Reshaping a nanobody against a Pseudonocardia ATP-binding protein

The target is an ATP-binding protein from Pseudonocardia, or possibly one domain of it: MNDGRTLSHGGTPRLRLRHRADPVELGRIRRHIAGWARRSGVPEDVTMDLQLAVGEAVANGVEHAYGSGGAGTVEVDVAVRDEPPVAVVVRVTDHGTWRTAPAATGYRGRGLLMIERLAQQVRVLPSSGGTEVCFEIRYPG

The starting binder is a nanobody, numbered sequentially along its chain: QVQLVESGGGLVQAGGSLRLSCAASGSISGALKLGWYRQAPGKQRELVAAILLSRPPFYADSVKGRFTLSRDNAKNTVYLQMNSLKPEDTAVYYCNVMLDGDYWGQGTQVTVSS

Predicted structure:
Amino acid sequence: MNDGRTLSHGGTPRLRLRHRADPVELGRIRRHIAGWARRSGVPEDVTMDLQLAVGEAVANGVEHAYGSGGAGTVEVDVAVRDEPPVAVVVRVTDHGTWRTAPAATGYRGRGLLMIERLAQQVRVLPSSGGTEVCFEIRYPG
Amino acid sequence: QVQLVESGGGLVQAGGSLRLSCAASGSISGALKLGWYRQAPGKQRELVAAILLSRPPFYADSVKGRFTLSRDNAKNTVYLQMNSLKPEDTAVYYCNVMLDGDYWGQGTQVTVSS
Repeated sequence: MNDGRTLSHGGTPRLRLRHRADPVELGRIRRHIAGWARRSGVPEDVTMDLQLAVGEAVANGVEHAYGSGGAGTVEVDVAVRDEPPVAVVVRVTDHGTWRTAPAATGYRGRGLLMIERLAQQVRVLPSSGGTEVCFEIRYPG
Repeated sequence: QVQLVESGGGLVQAGGSLRLSCAASGSISGALKLGWYRQAPGKQRELVAAILLSRPPFYADSVKGRFTLSRDNAKNTVYLQMNSLKPEDTAVYYCNVMLDGDYWGQGTQVTVSS
């Protein structure tokens, strides 16, 4: 179920989405992120880069959860940091269920090269039952 | 809705070439991303090559210099020319177009024999 609620708390724009880890949701997530970014004053070239990077990160999470034969969710948290360096800060978290540990593929660390071309401070972190991808896209404020 | 149909896959000997085509049922000229992913048995899907609207094209390191991505907007078609093929390129290749939504083809098998 899509729970795309934008919260203004103290003035910095934020968006939090929670979706089932299903390929059909990729376009919907990306459109919500783009709409939010534009309403939040994010420049169009940055908004396009954000869509590409989030799309890649979400696709990875969907494949992780789906490939294990379980149901799962993907959460996307985005916020504008309006203190220098000005950026859109992103966290994509997957919560797959009952997964066989994959062979030592290194996919999550290795498969993020496009994100690294588009973004800064890219990190892939373990989380409870899943994986978290964090990054930011900096732009002149 | 845009439908994507891949063609051009098949069996080829190492060192050979194939050209994949992805025909779209609608205009692709405004796409944010046009490209190809592949998935080998037992591995996760990986991005192979993409034309990006606002950035230089992307090629995975494993295919740079061997694969060339192109498009023909008049025919709404994306091409992947694959030269100097290796057994490691064996995979199902999927076309992907990012427009107002994310569109995927059903995939075409490429098998490279040693």

The site is mostly helical. Its hydrophobic target residues include M48, L52, L113 and M114, and its charged ones include R30, D45, D49, E56, E63 and R117. At the start, the binder's CDR2 lies against target M48, L52, M114 and R117, CDR3 meets target L26, R30 and R31, and the framework reaches target E56, E63 and M114. All structures and outcomes here are computer predictions, not laboratory measurements.

Each mutant is compared with the incumbent, the best design so far. Residues belong to the binder unless marked as the target's.

1. L52->E and P56->A in CDR2, with D102->K in CDR3, are predicted to be severely damaging. The mutant cannot be placed reliably on the target. L52 lay against target L52 and M114, an unwelcoming spot for a charge, while D102 paired with target R30, which lysine could repel. P56 only grazed target R117. The three effects cannot be separated.

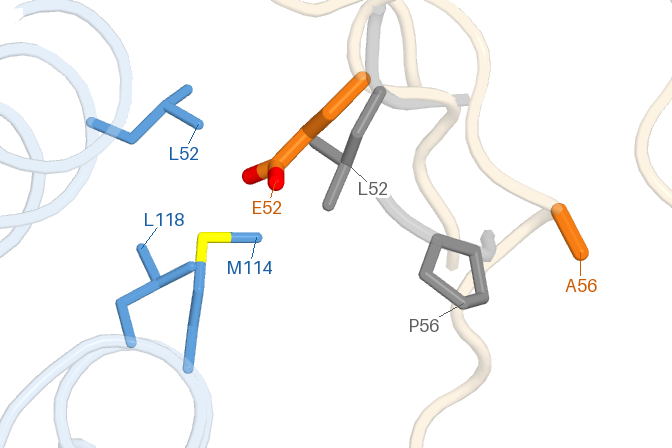
L52->E and P56->A are laid onto the incumbent's pose near target L52, M114 and L118, with old side chains gray, new ones orange and target residues blue. Each close-up shows one of several predicted models, with close polar atoms joined by dashes; some don't hold up in repeat predictions, and the text doesn't count them.

2. L52->F and S54->K in CDR2, with D100->T in CDR3, are expected to hurt badly. Again no dependable binding arrangement emerges. Phenylalanine may crowd the space leucine filled by target L52 and M114, but the changes also involve S54's contact with target M48 and D100's backbone hydrogen bond to target R31.

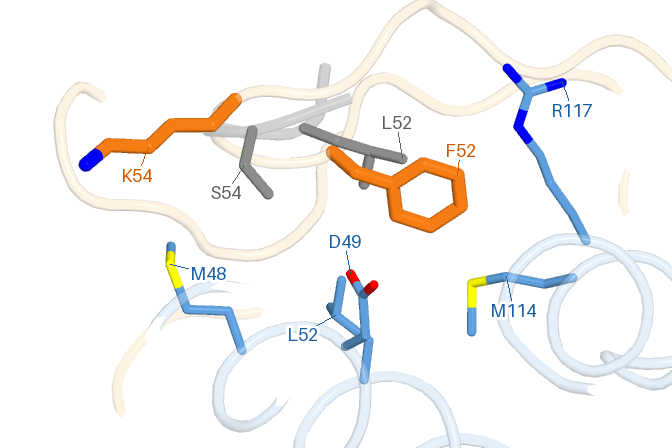
L52->F and S54->K are shown with target M48, D49, L52, M114 and R117.

3. D102->L in CDR3 is predicted to be advantageous. Aspartate touched target L26 and formed a salt bridge with target R30; leucine rests against target A59 instead. Elsewhere, M98 gains contact with target E56, while Y37 loses its hydrogen bond to that residue. An exposed salt bridge can be worth little, so nonpolar contact may be the better trade. This mutant becomes the incumbent.

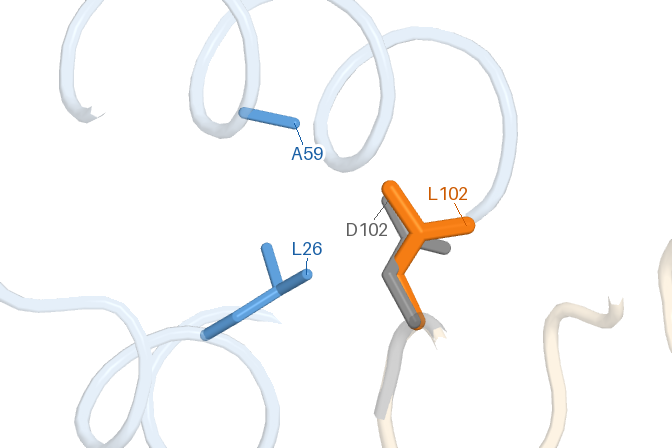
D102->L is shown in the new pose with target L26 and A59.

4. P56->S in CDR2 is expected to hurt. Proline had no consistent target contact and serine merely brushes target R117, so contacts do not explain the loss. Proline's rigidity may help shape the loop.

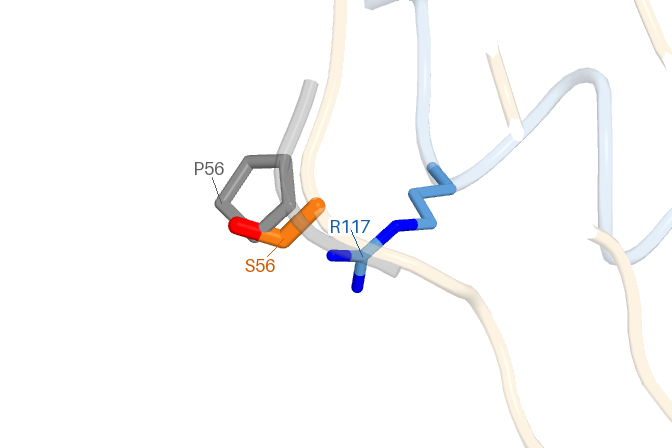
P56->S is shown beside target R117.

5. L102->R in CDR3 is predicted to be highly damaging. Leucine sat against target A59, whereas the arginine mutant has no trustworthy pose. A long, positive side chain probably fits poorly this near target R30, consistent with the lysine in mutant 1.

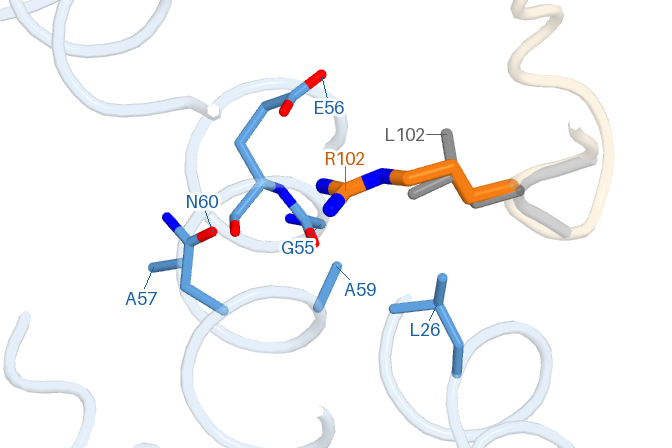
L102->R is laid onto the incumbent's pose near target L26, E56, A59 and N60.

6. Reversing a CDR2 charge with R55->E is expected to hurt. Arginine formed a salt bridge with target D49 and hydrogen bonds to the backbone of target R117 and L118. Glutamate keeps no lasting contact, and the binder sits differently. Repulsion from target D49 is a plausible cause.

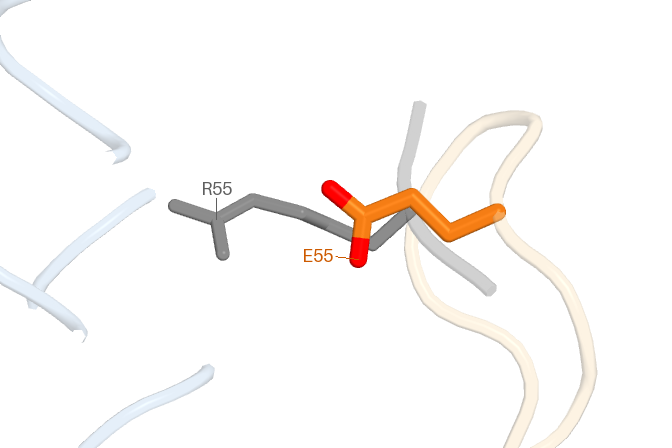
R55->E is shown in the new pose, with no target residue near enough to draw.

7. F58->I in CDR2 is expected to help. Phenylalanine leaned on target R117; isoleucine also reaches target L113 and M114, suggesting that a compact, branched side chain fits this hydrophobic patch better. Y37 regains its hydrogen bond to target E56, although S54 loses one to target D49 and framework K64 comes near the similarly charged target R117. The change joins L102 in the incumbent.

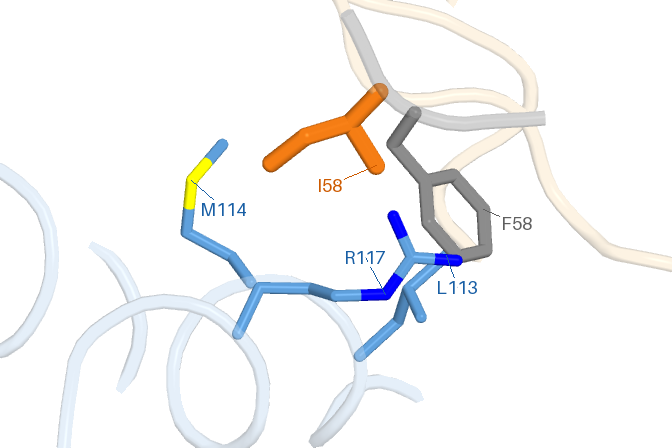
F58->I is shown with target L113, M114 and R117.

8. L32->H in CDR1, A50->G in CDR2 and D100->E in CDR3 are together predicted to be very damaging. Histidine trades leucine's contact with target Q51 for target R30 and L52, hydrogen-bonding to the former. Glutamate forms a salt bridge with target R31, and position 50 still only skims target M114. Meanwhile, M98 parts from target L52, and L102 from target L26, which it touches in the incumbent. The new polar bonds may not repay that lost packing.

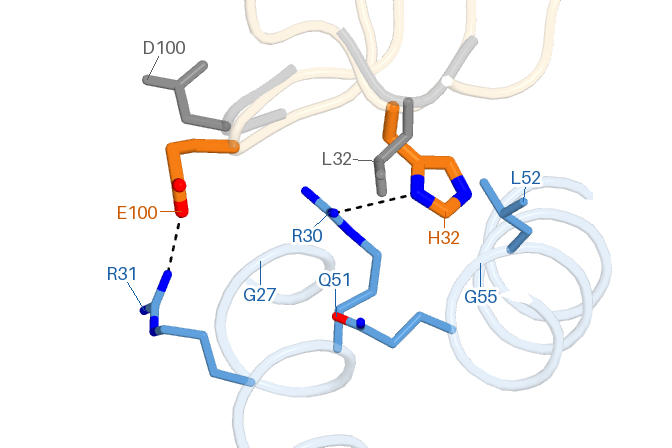
D100->E and L32->H are shown in the new pose with target G27, R30, R31, Q51 and L52.

9. D100->E alone is predicted to be tolerated, with little difference either way, and the incumbent stands. The backbone hydrogen bond to target R30 persists, while that to target R31 goes. Side-chain length seems to matter little here, which points toward the other changes, or the combination, in mutant 8.

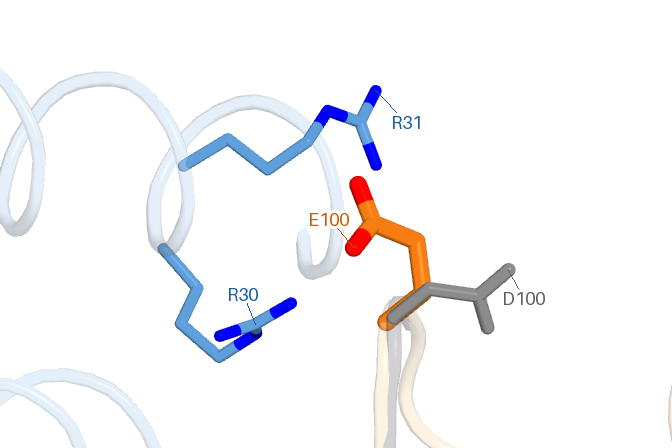
D100->E is shown with target R30 and R31.

10. L53->G in CDR2 is expected to hurt greatly. Leucine covered target M48, and glycine has no side chain to do so. Framework L47 also loses target L113. Lost hydrophobic contact and a looser loop could both contribute.

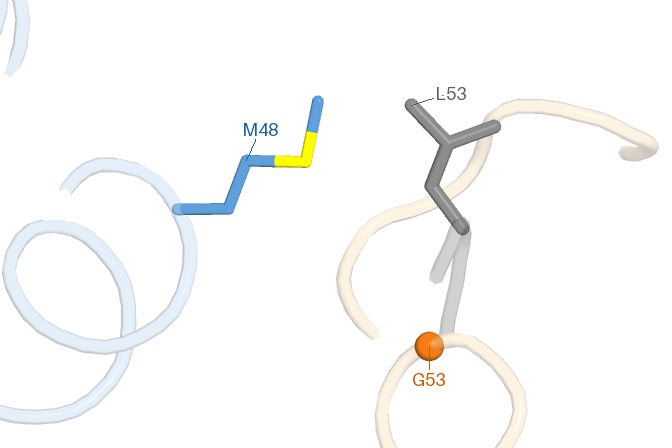
L53->G is shown beside target M48.

11. L52->F in CDR2, with L99->D and L102->N in CDR3, is predicted to be strongly damaging. Phenylalanine keeps leucine's contacts with target L52 and M114, asparagine stays against target L26, and D99 gains a backbone hydrogen bond to target R30. M98 loses target L52, but the contacts hardly explain so large a drop. L52->F, shared with mutant 2, is an unproven suspect.

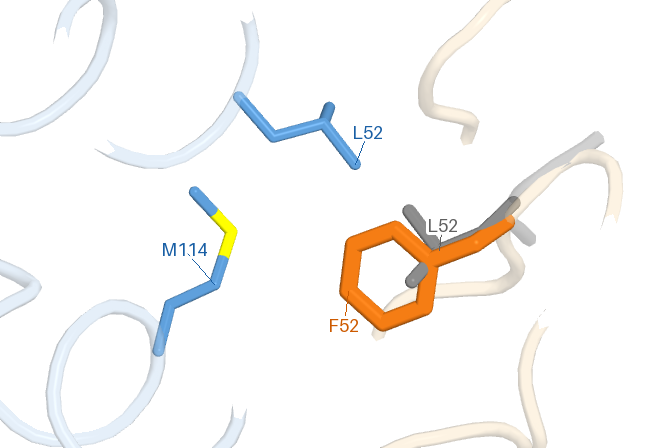
L52->F is shown with target L52 and M114.

12. I58->L in CDR2 is expected to hurt. Both isomers touch target L113, M114 and R117, but with leucine, L47 loses target L113, even as S54 gains contacts with target M48 and D49. Isoleucine's branching near the backbone may let neighbouring side chains fit together better.

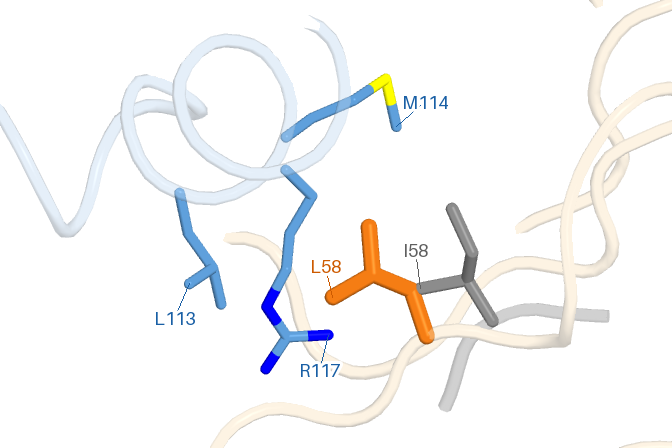
I58->L is shown with target L113, M114 and R117.

13. K33->A in CDR1, S54->K in CDR2 and L102->N in CDR3 are jointly predicted to be advantageous. Alanine gives up lysine's salt bridge with target E56 and its contact with target M114, which M98 now reaches. K54 rests on target M48, which serine only grazed. N102 keeps target L26 and adds a hydrogen bond to target R30, while R55 gains a salt bridge with target D45. No single change can take the credit, and all three enter the incumbent. K54 and N102 also appeared in mutants 2 and 11, which strengthens the suspicion of L52->F.

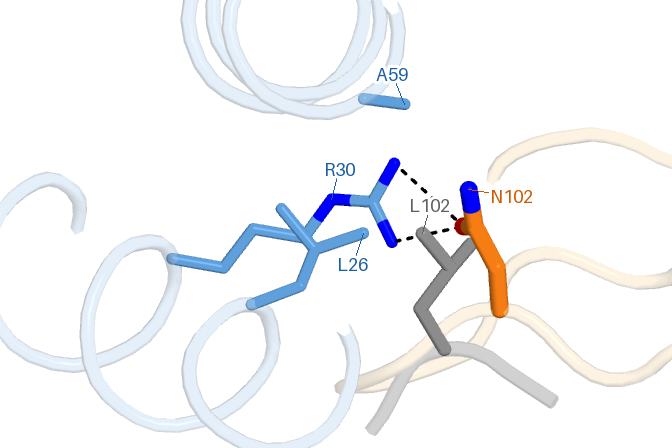
L102->N is shown with target L26, R30 and A59.

14. G101->Y in CDR3 is predicted to be damaging. Glycine's backbone hydrogen-bonded to target R30, which tyrosine scarcely reaches. L99 picks up a backbone bond to that arginine, but framework Q44 loses its hydrogen bond to target R110. The loop may need glycine's small size or flexibility here.

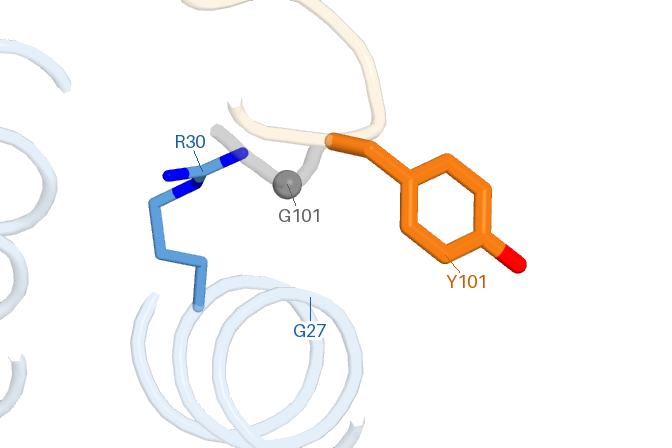
G101->Y is shown with target G27 and R30.

15. L52->W in CDR2 is expected to hurt severely. Leucine nestled against target M114; with tryptophan, no credible pose is found. This lone change supports the inference from the phenylalanine mutants that aromatic bulk fits poorly here.

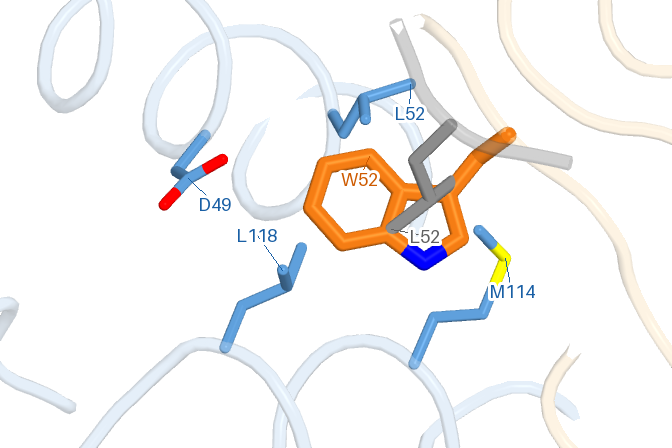
L52->W is shown with target D49, L52, M114 and L118.

16. L53->I, R55->D and Y59->F, all in CDR2, are predicted to be heavily damaging. The pose shifts and none of these positions holds on to the target. Gone are L53's contact with target M48, R55's salt bridges with target D45 and D49, and Y59's backbone hydrogen bond to target R117. The charge reversal echoes mutant 6, though the other changes may contribute.

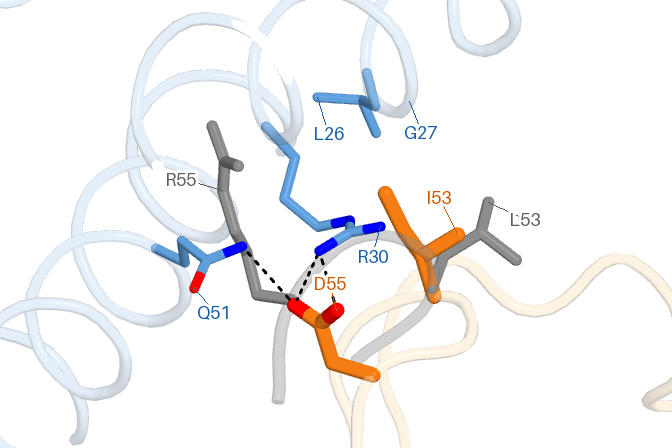
R55->D and L53->I are shown in the new pose with target L26, G27, R30 and Q51.

Mutant 13 is the best design overall, carrying K33->A, S54->K, F58->I and D102->N. It is predicted to be far better than the start, and its interface is modelled with confidence.

Its sequence is: QVQLVESGGGLVQAGGSLRLSCAASGSISGALALGWYRQAPGKQRELVAAILLKRPPIYADSVKGRFTLSRDNAKNTVYLQMNSLKPEDTAVYYCNVMLDGNYWGQGTQVTVSS

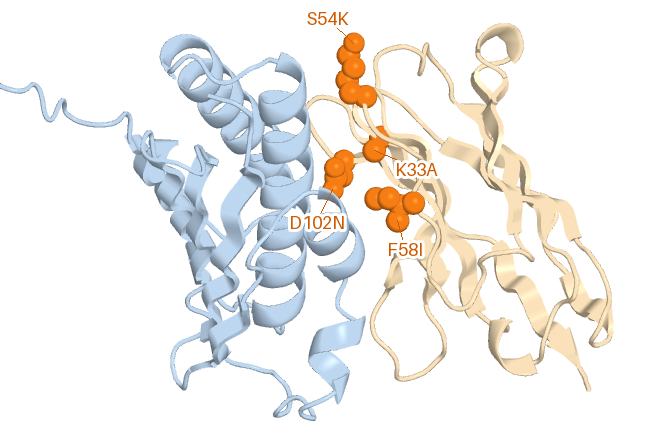
The final complex shows the target in pale blue, the binder in pale orange and side chains that differ from the start as orange spheres.

For this target, the predictions favor a hydrophobic centre of moderately sized aliphatic side chains. L52 meets target M114, L53 covers target M48, and I58 lies against target L113, M114 and R117, with support from L32, L47 and M98. Around that centre, they favor positive R55 facing target D45 and D49, proline at 56, glycine at 101, and neutral leucine or asparagine at 102 near target L26 and R30. Position 100 accepts either acidic residue, while A33 and K54 are supported only in combination with N102. The framework adds polar links, untested by any change, from Y37, Q44, R45 and D61 to target E56, R110, E63 and R117, respectively. The predictions argue against aromatic bulk and probably charge at 52, glycine at 53, an acid at 55, leucine or phenylalanine at 58, tyrosine at 101 and a positive charge at 102.